# Designing a minibinder against DNA polymerase III subunit chi

A surface that mixes exposed aromatic rings and prolines with acidic side chains poses a double problem: a binder must cover the nonpolar groups without depriving the charged ones of water or polar partners. The site considered here, on the chi subunit of DNA polymerase III from Moraxellaceae, is such a surface. All structures and outcomes described below are predictions from a model, and none comes from an experiment.

Target sequence: MSAVNFYVLNDVQASHELFACRLCQRALQEGLPLFVWCESAEALERFDQLLWDFQASSFIPHDIDDARAPICLGLNIPDDFLQATPQKVGCLNLSGHAVTSAEALSRFDRVIEIIAANEAAKAAGRERFKAYKQQGITPITHQIK

Starting 75-residue minibinder: SKWEKLLELVEELQKRYSKLVEVIINEDRVIIQIGRNFLFVRFKDGKFRFGIAIIDEEDKEIVKEIFEELKEELR

Predicted complex (target, then binder):
Amino acid sequence: MSAVNFYVLNDVQASHELFACRLCQRALQEGLPLFVWCESAEALERFDQLLWDFQASSFIPHDIDDARAPICLGLNIPDDFLQATPQKVGCLNLSGHAVTSAEALSRFDRVIEIIAANEAAKAAGRERFKAYKQQGITPITHQIK
Amino acid sequence: SKWEKLLELVEELQKRYSKLVEVIINEDRVIIQIGRNFLFVRFKDGKFRFGIAIIDEEDKEIVKEIFEELKEELR
């Protein structure tokens, strides 16, 4: 059963993509592999570069469309990533679309949502929150200052 | 070349650790899977950079040993 967590950014100066990098780092520290569901090829390329450059002397280990990588970026949720191992796995949702298929929700132990500090992002976030509620999931919301 | 040195080192590691270590070689990086853990080695601008993901505490010490060996050999 998926646990859905919304991280609501309240600082208009905060980069949700840099916050997403921090979440990837935290997930690896907790032993939770992530599929990062990206909105577009442009957004995917930008996030890939951020993960490479996130730290001065190292980088967040990841790959694109390779479900064997501990952080896997893609435009479409892969069937293979969801089949992988007895370990827990998560989805970091940067796509703008809710993770709404019953199969995807049953395969991810955690779904991570980020809401940028603007009205369009908040409105879209309310729609995704509603979609999870309709699937019988009550998301947990975290306000980030 | 430095890249060729890396490839020789990972071939030796794969022989030494047999089925525990799997290696994926891409154009500018090598992904070393050690059990359920990962060591990424990227070569860019004449320098090696390393990324470690510890997914499972099993074999964590082997990951550290391999990381230190590669750092020393590729220095």

The target's helices contribute Leu28, Gln29, Asp48, Gln49 and Trp52 to the site, and its loops add Asp53, Phe59, Pro61, His62, Asp63, Asp66, Arg68, Ala69 and Pro70. The starting binder cannot be placed reliably on the target. Each candidate is made from, and compared with, the best design so far, called the working design.

## R36E and A53V

With R36E and A53V, the binder is less likely to bind, by the model. The changes reverse a charge in a loop and enlarge a side chain on the fourth strand. Neither version docks convincingly, so contacts cannot explain the difference, and the starting design stays.

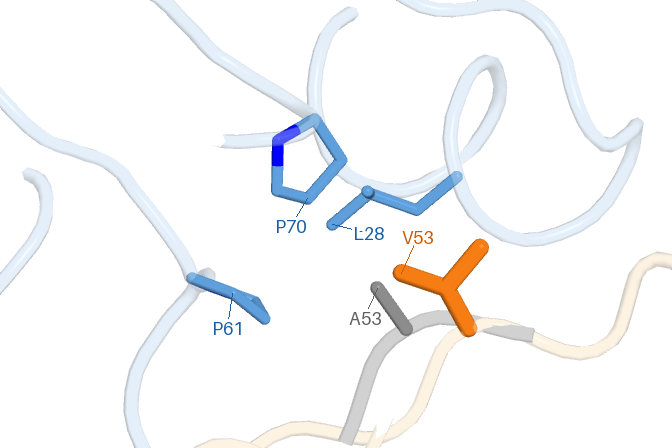
A53V is shown near target Leu28, Pro61 and Pro70, with the old side chain gray, the new one orange and target residues blue. Here and below, any dashes link polar atoms that lie close in one sampled model; a bond that most other predictions lack is treated as absent in the text.

## N26S and K44E

N26S and K44E make binding more likely in the model. A defined pose emerges, in which the binder's loop residue Ser26 hydrogen-bonds to target Asp63, a natural pairing of hydroxyl and carboxylate. Glu44, on the binder's third strand, has no persistent partner. The serine is the more visible contributor, but the changes arrive together and share the credit. This candidate becomes the working design.

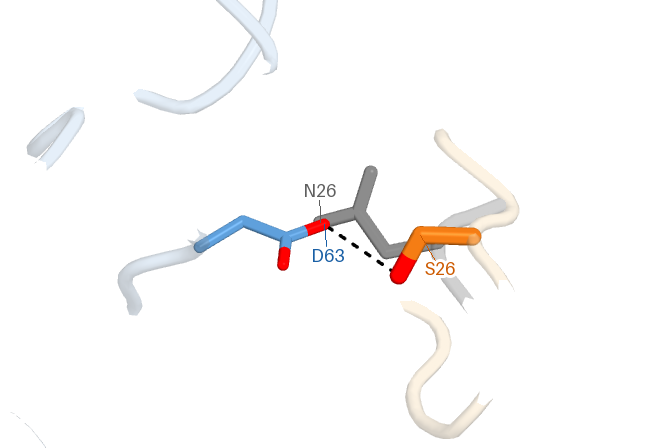
N26S is shown beside target Asp63, with the old binder laid onto the new pose.

## I52V and I55H

The model finds the candidate carrying I52V and I55H far less likely to bind, and it loses its defined pose. Binder Ile52, on the fourth strand, only grazes target Phe59, whereas the loop residue Ile55 rests against target Leu28 and Gln29. A polar histidine may cover that leucine poorly, and the shorter valine may loosen the binder's own packing. Neither change is kept.

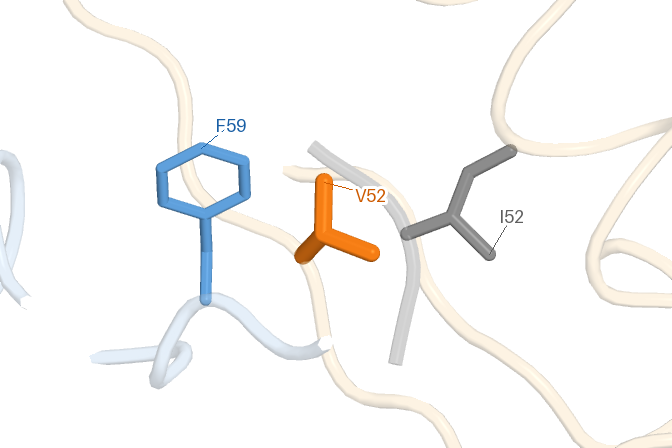
I52V is shown next to target Phe59.

## R36Q and G51A

Binding becomes far less likely, by the model, with R36Q and G51A. In the working design, loop residue Arg36 donates a hydrogen bond to the backbone of target Gln29, and Gly51, on the fourth strand, lightly brushes target Phe59. Glutamine has less reach than arginine, and even a methyl group could crowd the phenyl ring. The candidate has no reliable placement and is dropped.

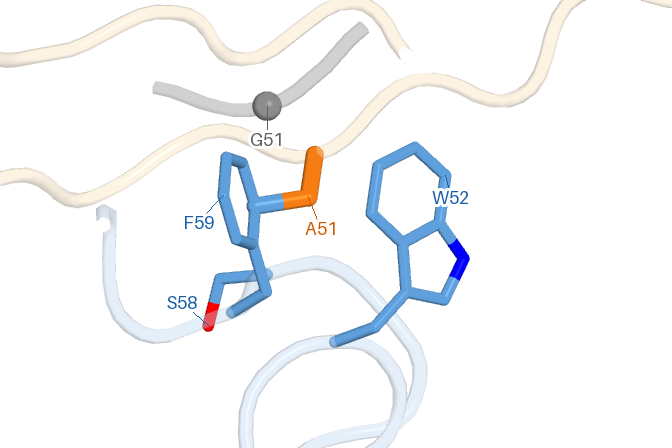
G51A is shown with target Trp52, Ser58 and Phe59.

## R49E and G51W

R49E with G51W lowers the predicted likelihood of binding and leaves the pose uncertain. Binder Arg49, on the fourth strand, lies against target Trp52, hydrogen-bonds to its backbone and forms a salt bridge with target Asp53. Glutamate would face that aspartate with a like charge, while tryptophan needs room near target Phe59 that glycine does not. The working design stands.

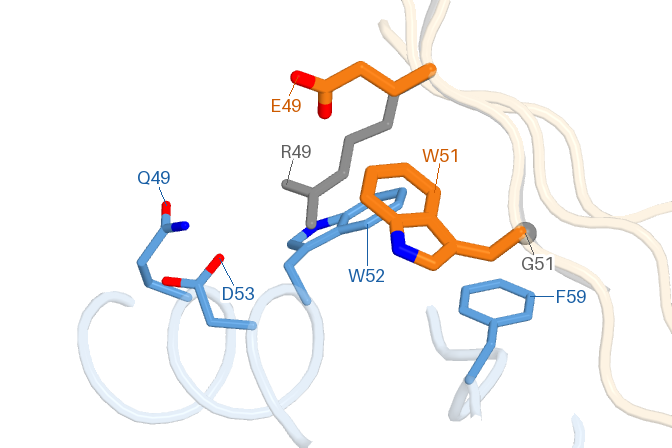
R49E and G51W are shown with target Gln49, Trp52, Asp53 and Phe59.

## R42I and A53K

A binder with R42I and A53K is far less likely to bind, according to the model, and no longer settles on the site. Its original Arg42, on the third strand, leans on target Trp52, and its Ala53 sits against target Pro61. Isoleucine gives up a cation beside an aromatic ring, and lysine brings length and charge to a nonpolar contact. Either could be responsible, and both are discarded.

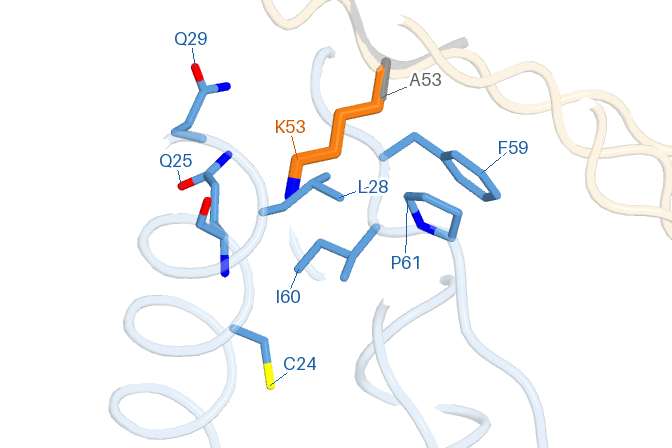
A53K, laid onto the earlier design's pose, is shown with target Leu28, Gln29, Phe59 and Pro61.

## R36H and R42N

Combining R36H and R42N sharply reduces the modelled chance of binding. Both replacements are shorter than arginine and largely uncharged, so they may fail to reach the backbone of target Gln29 and the ring of target Trp52, respectively. No dependable pose remains, and the working design keeps its arginines.

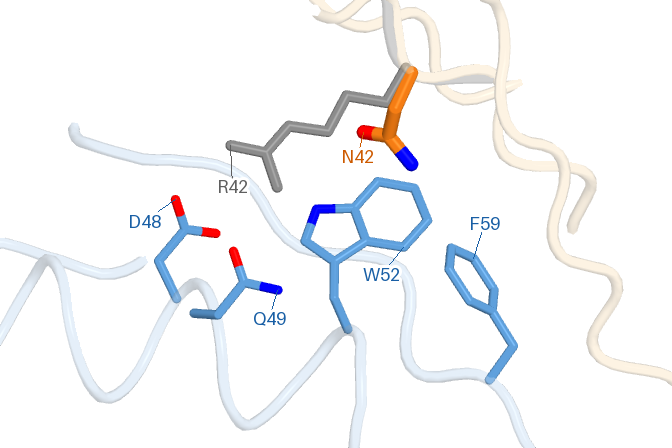
R42N, laid onto the earlier design's pose, is shown with target Asp48, Gln49, Trp52 and Phe59.

## I24D and R42I

The pair I24D and R42I is far less likely to bind, by the model. Binder Ile24, on the first strand, lies against target Arg68. Aspartate might seem a good partner for that arginine, but it sacrifices nonpolar surface and forms strands poorly. Because binder Arg42 is also removed from beside target Trp52, the loss of the pose cannot be assigned to one change. The candidate is set aside.

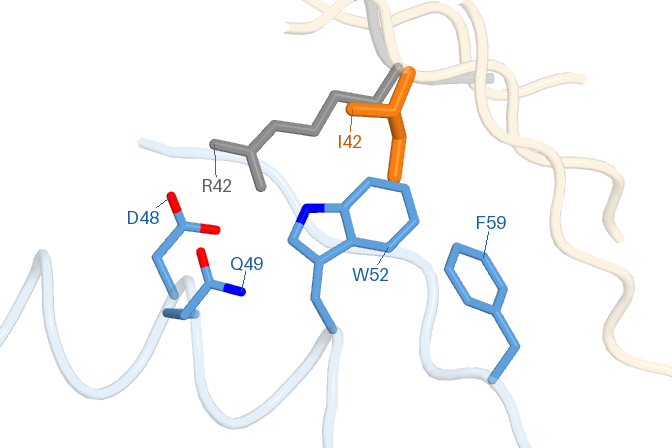
R42I, laid onto the earlier design's pose, is shown with target Asp48, Gln49, Trp52 and Phe59.

## I24W, R49L and G51W

Together, I24W, R49L and G51W leave the binder far less likely to bind in the model's estimate. Leucine could still cover target Trp52, but it cannot replace the salt bridge from binder Arg49 to target Asp53. The tryptophans add considerable bulk near target Arg68 and Phe59. Extra hydrophobic surface does not preserve the pose here, and none of the changes is retained.

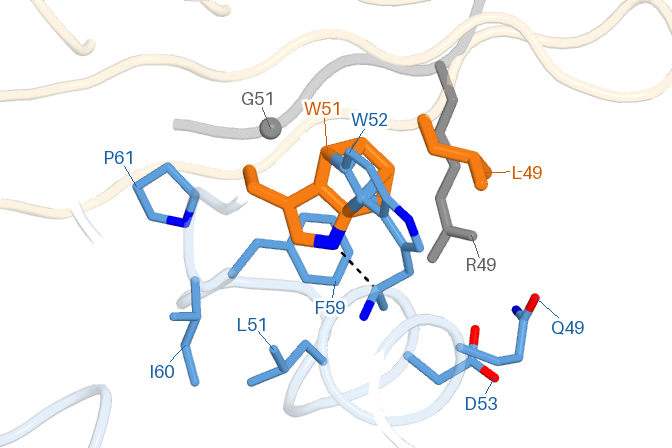
G51W and R49L are shown with target Gln49, Trp52, Asp53 and Phe59.

## F38Y and I54F

The model judges the binder more likely to bind with F38Y and I54F. On the third strand, Tyr38 covers target Leu28, Pro61 and Pro70 just as phenylalanine does, and aromatic rings generally pair well with proline. Phe54, in a binder loop, skims target Gln29 as isoleucine does. Elsewhere, binder Arg42 gains a hydrogen bond to target Gln49. The contacts at the changed positions do not explain the improvement, and both changes enter the working design.

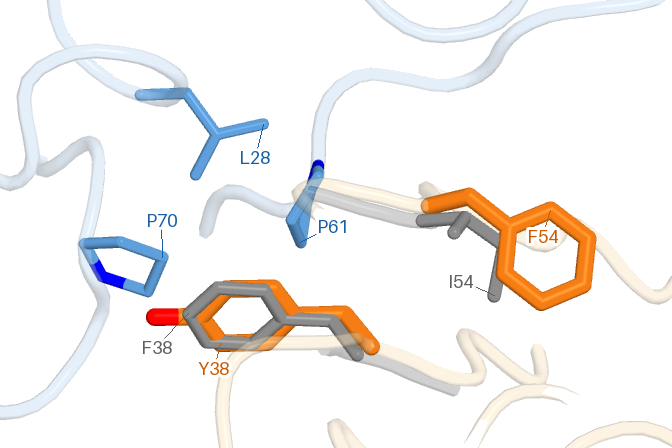
F38Y and I54F are shown with target Leu28, Pro61 and Pro70.

## I24Y, G51A and F54L

I24Y, G51A and F54L make predicted binding far less likely, with no trustworthy pose. Tyrosine replaces the compact isoleucine against target Arg68, alanine adds a methyl near target Phe59, and leucine alters a marginal contact with target Gln29. Each candidate so far that enlarges binder Gly51 has fared worse, which suggests limited room, although other changes always accompany it. The working design is unchanged.

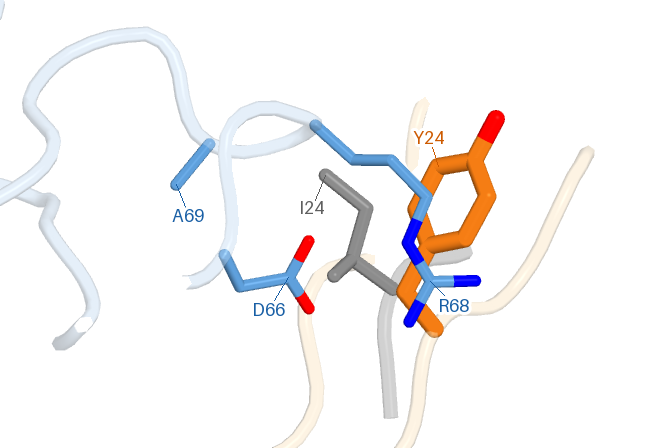
I24Y is shown with target Asp66, Arg68 and Ala69.

## F40Y and F54G

With F40Y and F54G, the modelled likelihood of binding falls steeply and the pose is lost. Binder Phe40, on the third strand, sits among target Trp52, Ile60, Pro61 and His62, where a hydroxyl on the end of a rigid ring may not fit. Glycine at binder position 54 removes little direct contact but could make the loop too flexible. Both changes are rejected.

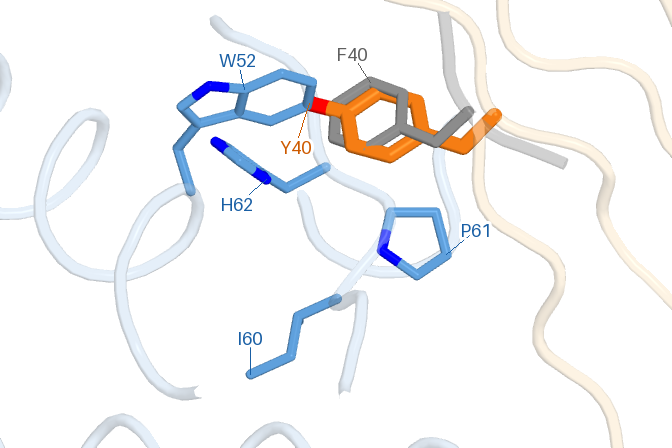
F40Y is shown with target Trp52, Ile60, Pro61 and His62.

## I25M and F40M

The candidate bearing I25M and F40M is less likely to bind, by the model, though it still docks. On the first strand, Met25 lightly touches target Asp66 as well as Arg68, which isoleucine also grazes. Binder Met40 retains target Trp52 and Pro61 and gains Phe59, but lets go of Ile60 and His62.

Binder Ile31 also loses target Pro61 and Ala69, binder Ile55 loses target Gln29, and binder Asp28 approaches the like-charged target Asp63. These shifts suggest a looser fit, and the candidate is not adopted.

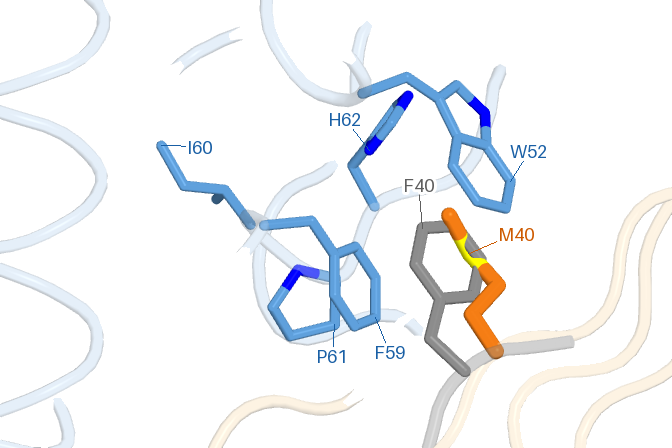
F40M is shown with target Trp52, Phe59, Ile60, Pro61 and His62.

## Y38K and I55M

By the model, Y38K and I55M leave the binder far less likely to bind. Lysine trades the ring covering target Leu28, Pro61 and Pro70 for a flexible, charged chain. Methionine replaces the branched isoleucine against target Leu28 and Gln29. Both changes thus affect the same nonpolar patch, which may explain why no firm pose survives. Neither goes forward.

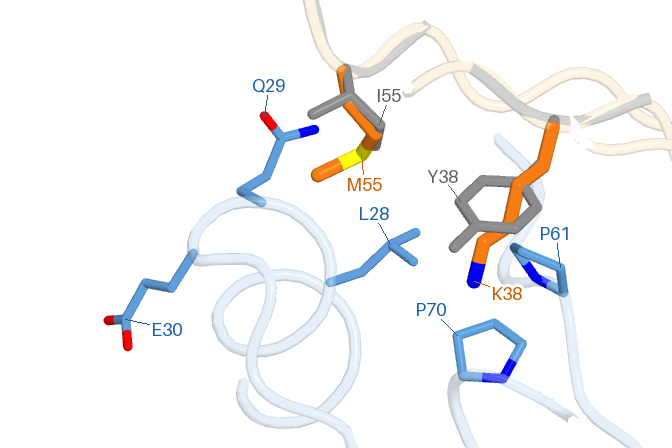
I55M and Y38K, laid onto the earlier design's pose, are shown with target Leu28, Gln29, Pro61 and Pro70.

## I24E and R29Q

Introducing I24E and R29Q makes binding far less likely in the prediction, and placement becomes unreliable. Binder Arg29, on the second strand, forms salt bridges with target Asp48 and Asp63, lies against the latter and hydrogen-bonds to target His62. Glutamine cannot form salt bridges, but the cause may equally be the glutamate, which replaces a nonpolar contact with target Arg68 and brings acid near target Asp66. The working design remains.

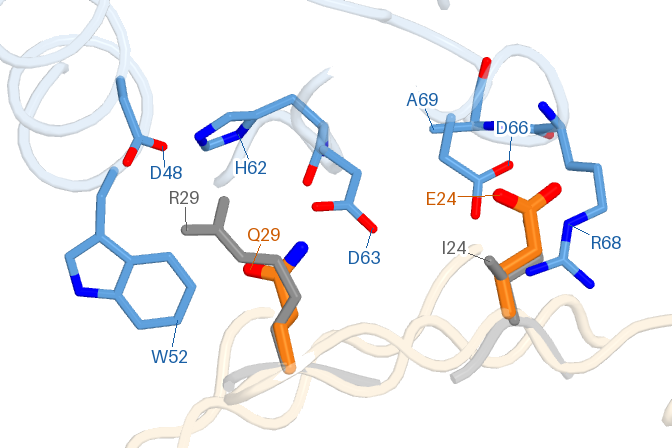
R29Q and I24E, laid onto the earlier design's pose, are shown with target Asp48, His62, Asp63, Asp66 and Arg68.

## W3M, R29T and F40Q

W3M, R29T and F40Q yield a binder that is far more likely to bind, by the model. Position 3, in the binder's first helix, has no lasting target contact before or after. Binder Thr29 still rests against target Asp63 but gives up arginine's salt bridges and hydrogen bond, so those are evidently dispensable in this setting. Binder Gln40 lies against target Trp52 and Phe59 and hydrogen-bonds to the backbone of target His62, which phenylalanine's ring cannot do.

Binder Arg42 exchanges its hydrogen bond to target Gln49 for a salt bridge with Asp48, perhaps taking over from Arg29. Binder Ile25 gains a backbone hydrogen bond to target Arg68. The improvement comes despite binder Ile31 losing target Pro61 and His62, and binder Asp28 nearing target Asp63. No change can be credited alone, and all three join the working design.

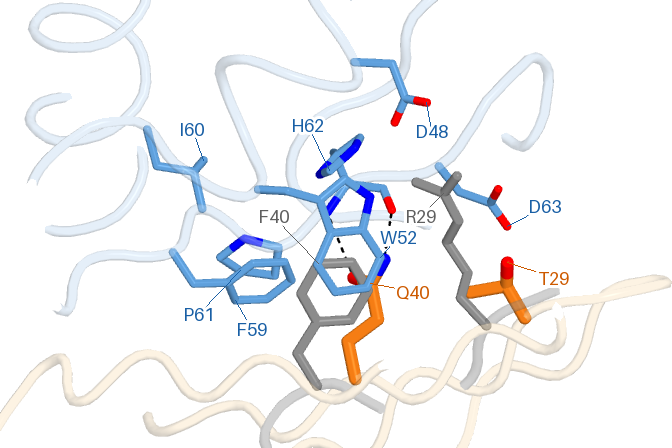
F40Q and R29T are shown with target Asp48, Trp52, Phe59, His62 and Asp63.

## Y38V and R49I

The model rates the candidate with Y38V and R49I far less likely to bind and finds no convincing pose. Valine is probably too small to span target Leu28, Pro61 and Pro70 as tyrosine does. Binder Arg49 now hydrogen-bonds to target Gln49 while lying against Trp52 and pairing with Asp53, and isoleucine offers none of that polar chemistry. The changes are not kept.

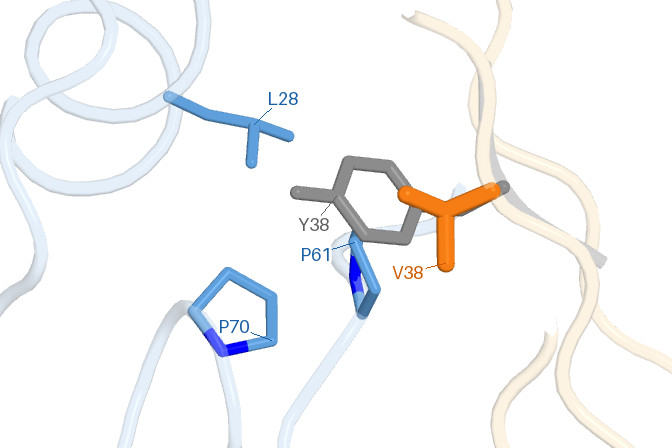
Y38V, laid onto the earlier design's pose, is shown with target Leu28, Pro61 and Pro70.

## What the target asks of a binder

The best design overall carries W3M, N26S, R29T, F38Y, F40Q, K44E and I54F. By the model, it is far more likely to bind than the starting design, and its interface is predicted with confidence.

Final sequence: SKMEKLLELVEELQKRYSKLVEVIISEDTVIIQIGRNYLQVRFEDGKFRFGIAFIDEEDKEIVKEIFEELKEELR

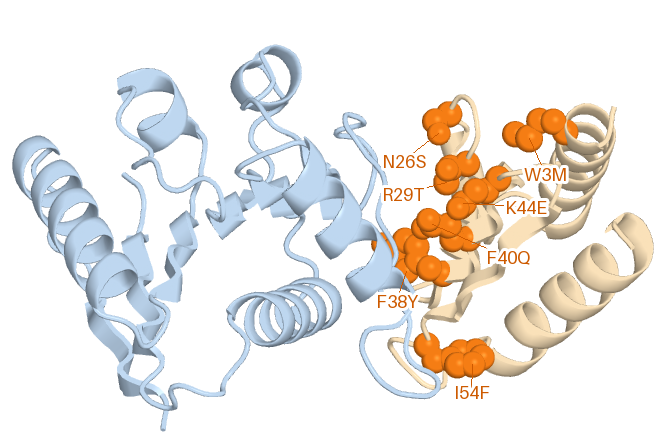
The final complex is shown with the target pale blue, the binder pale orange and the side chains that differ from the start as orange spheres.

The predictions favor a binder that presents a sheet with nonpolar and polar regions matched to the site. Over target Leu28, Pro61 and Pro70, they favor an aromatic ring at binder position 38, supported by Ile55 against the leucine and a small Ala53 against target Phe59 and Pro61. Around target Trp52, they favor arginines at binder positions 42 and 49, which can lie against the ring while pairing with target Asp48 and Asp53. Glutamine at binder position 40 combines contact with the target's aromatic rings and a hydrogen bond to the backbone of its His62.

At the margins, the favored design sets the small hydroxyl-bearing Ser26 and Thr29 beside target Asp63, Ile24 and the backbone of Ile25 against target Arg68, and Ile31 against target Ala69. Its Arg36 reaches the backbone of target Gln29.

The predictions disfavor candidates that enlarge binder Gly51 or Ala53, put acidic or aromatic residues at position 24, remove the ring at 38, or replace Ile55, Arg36, Arg42 or Arg49. Since every candidate combines changes, these preferences are inferences from recurring patterns rather than isolated effects.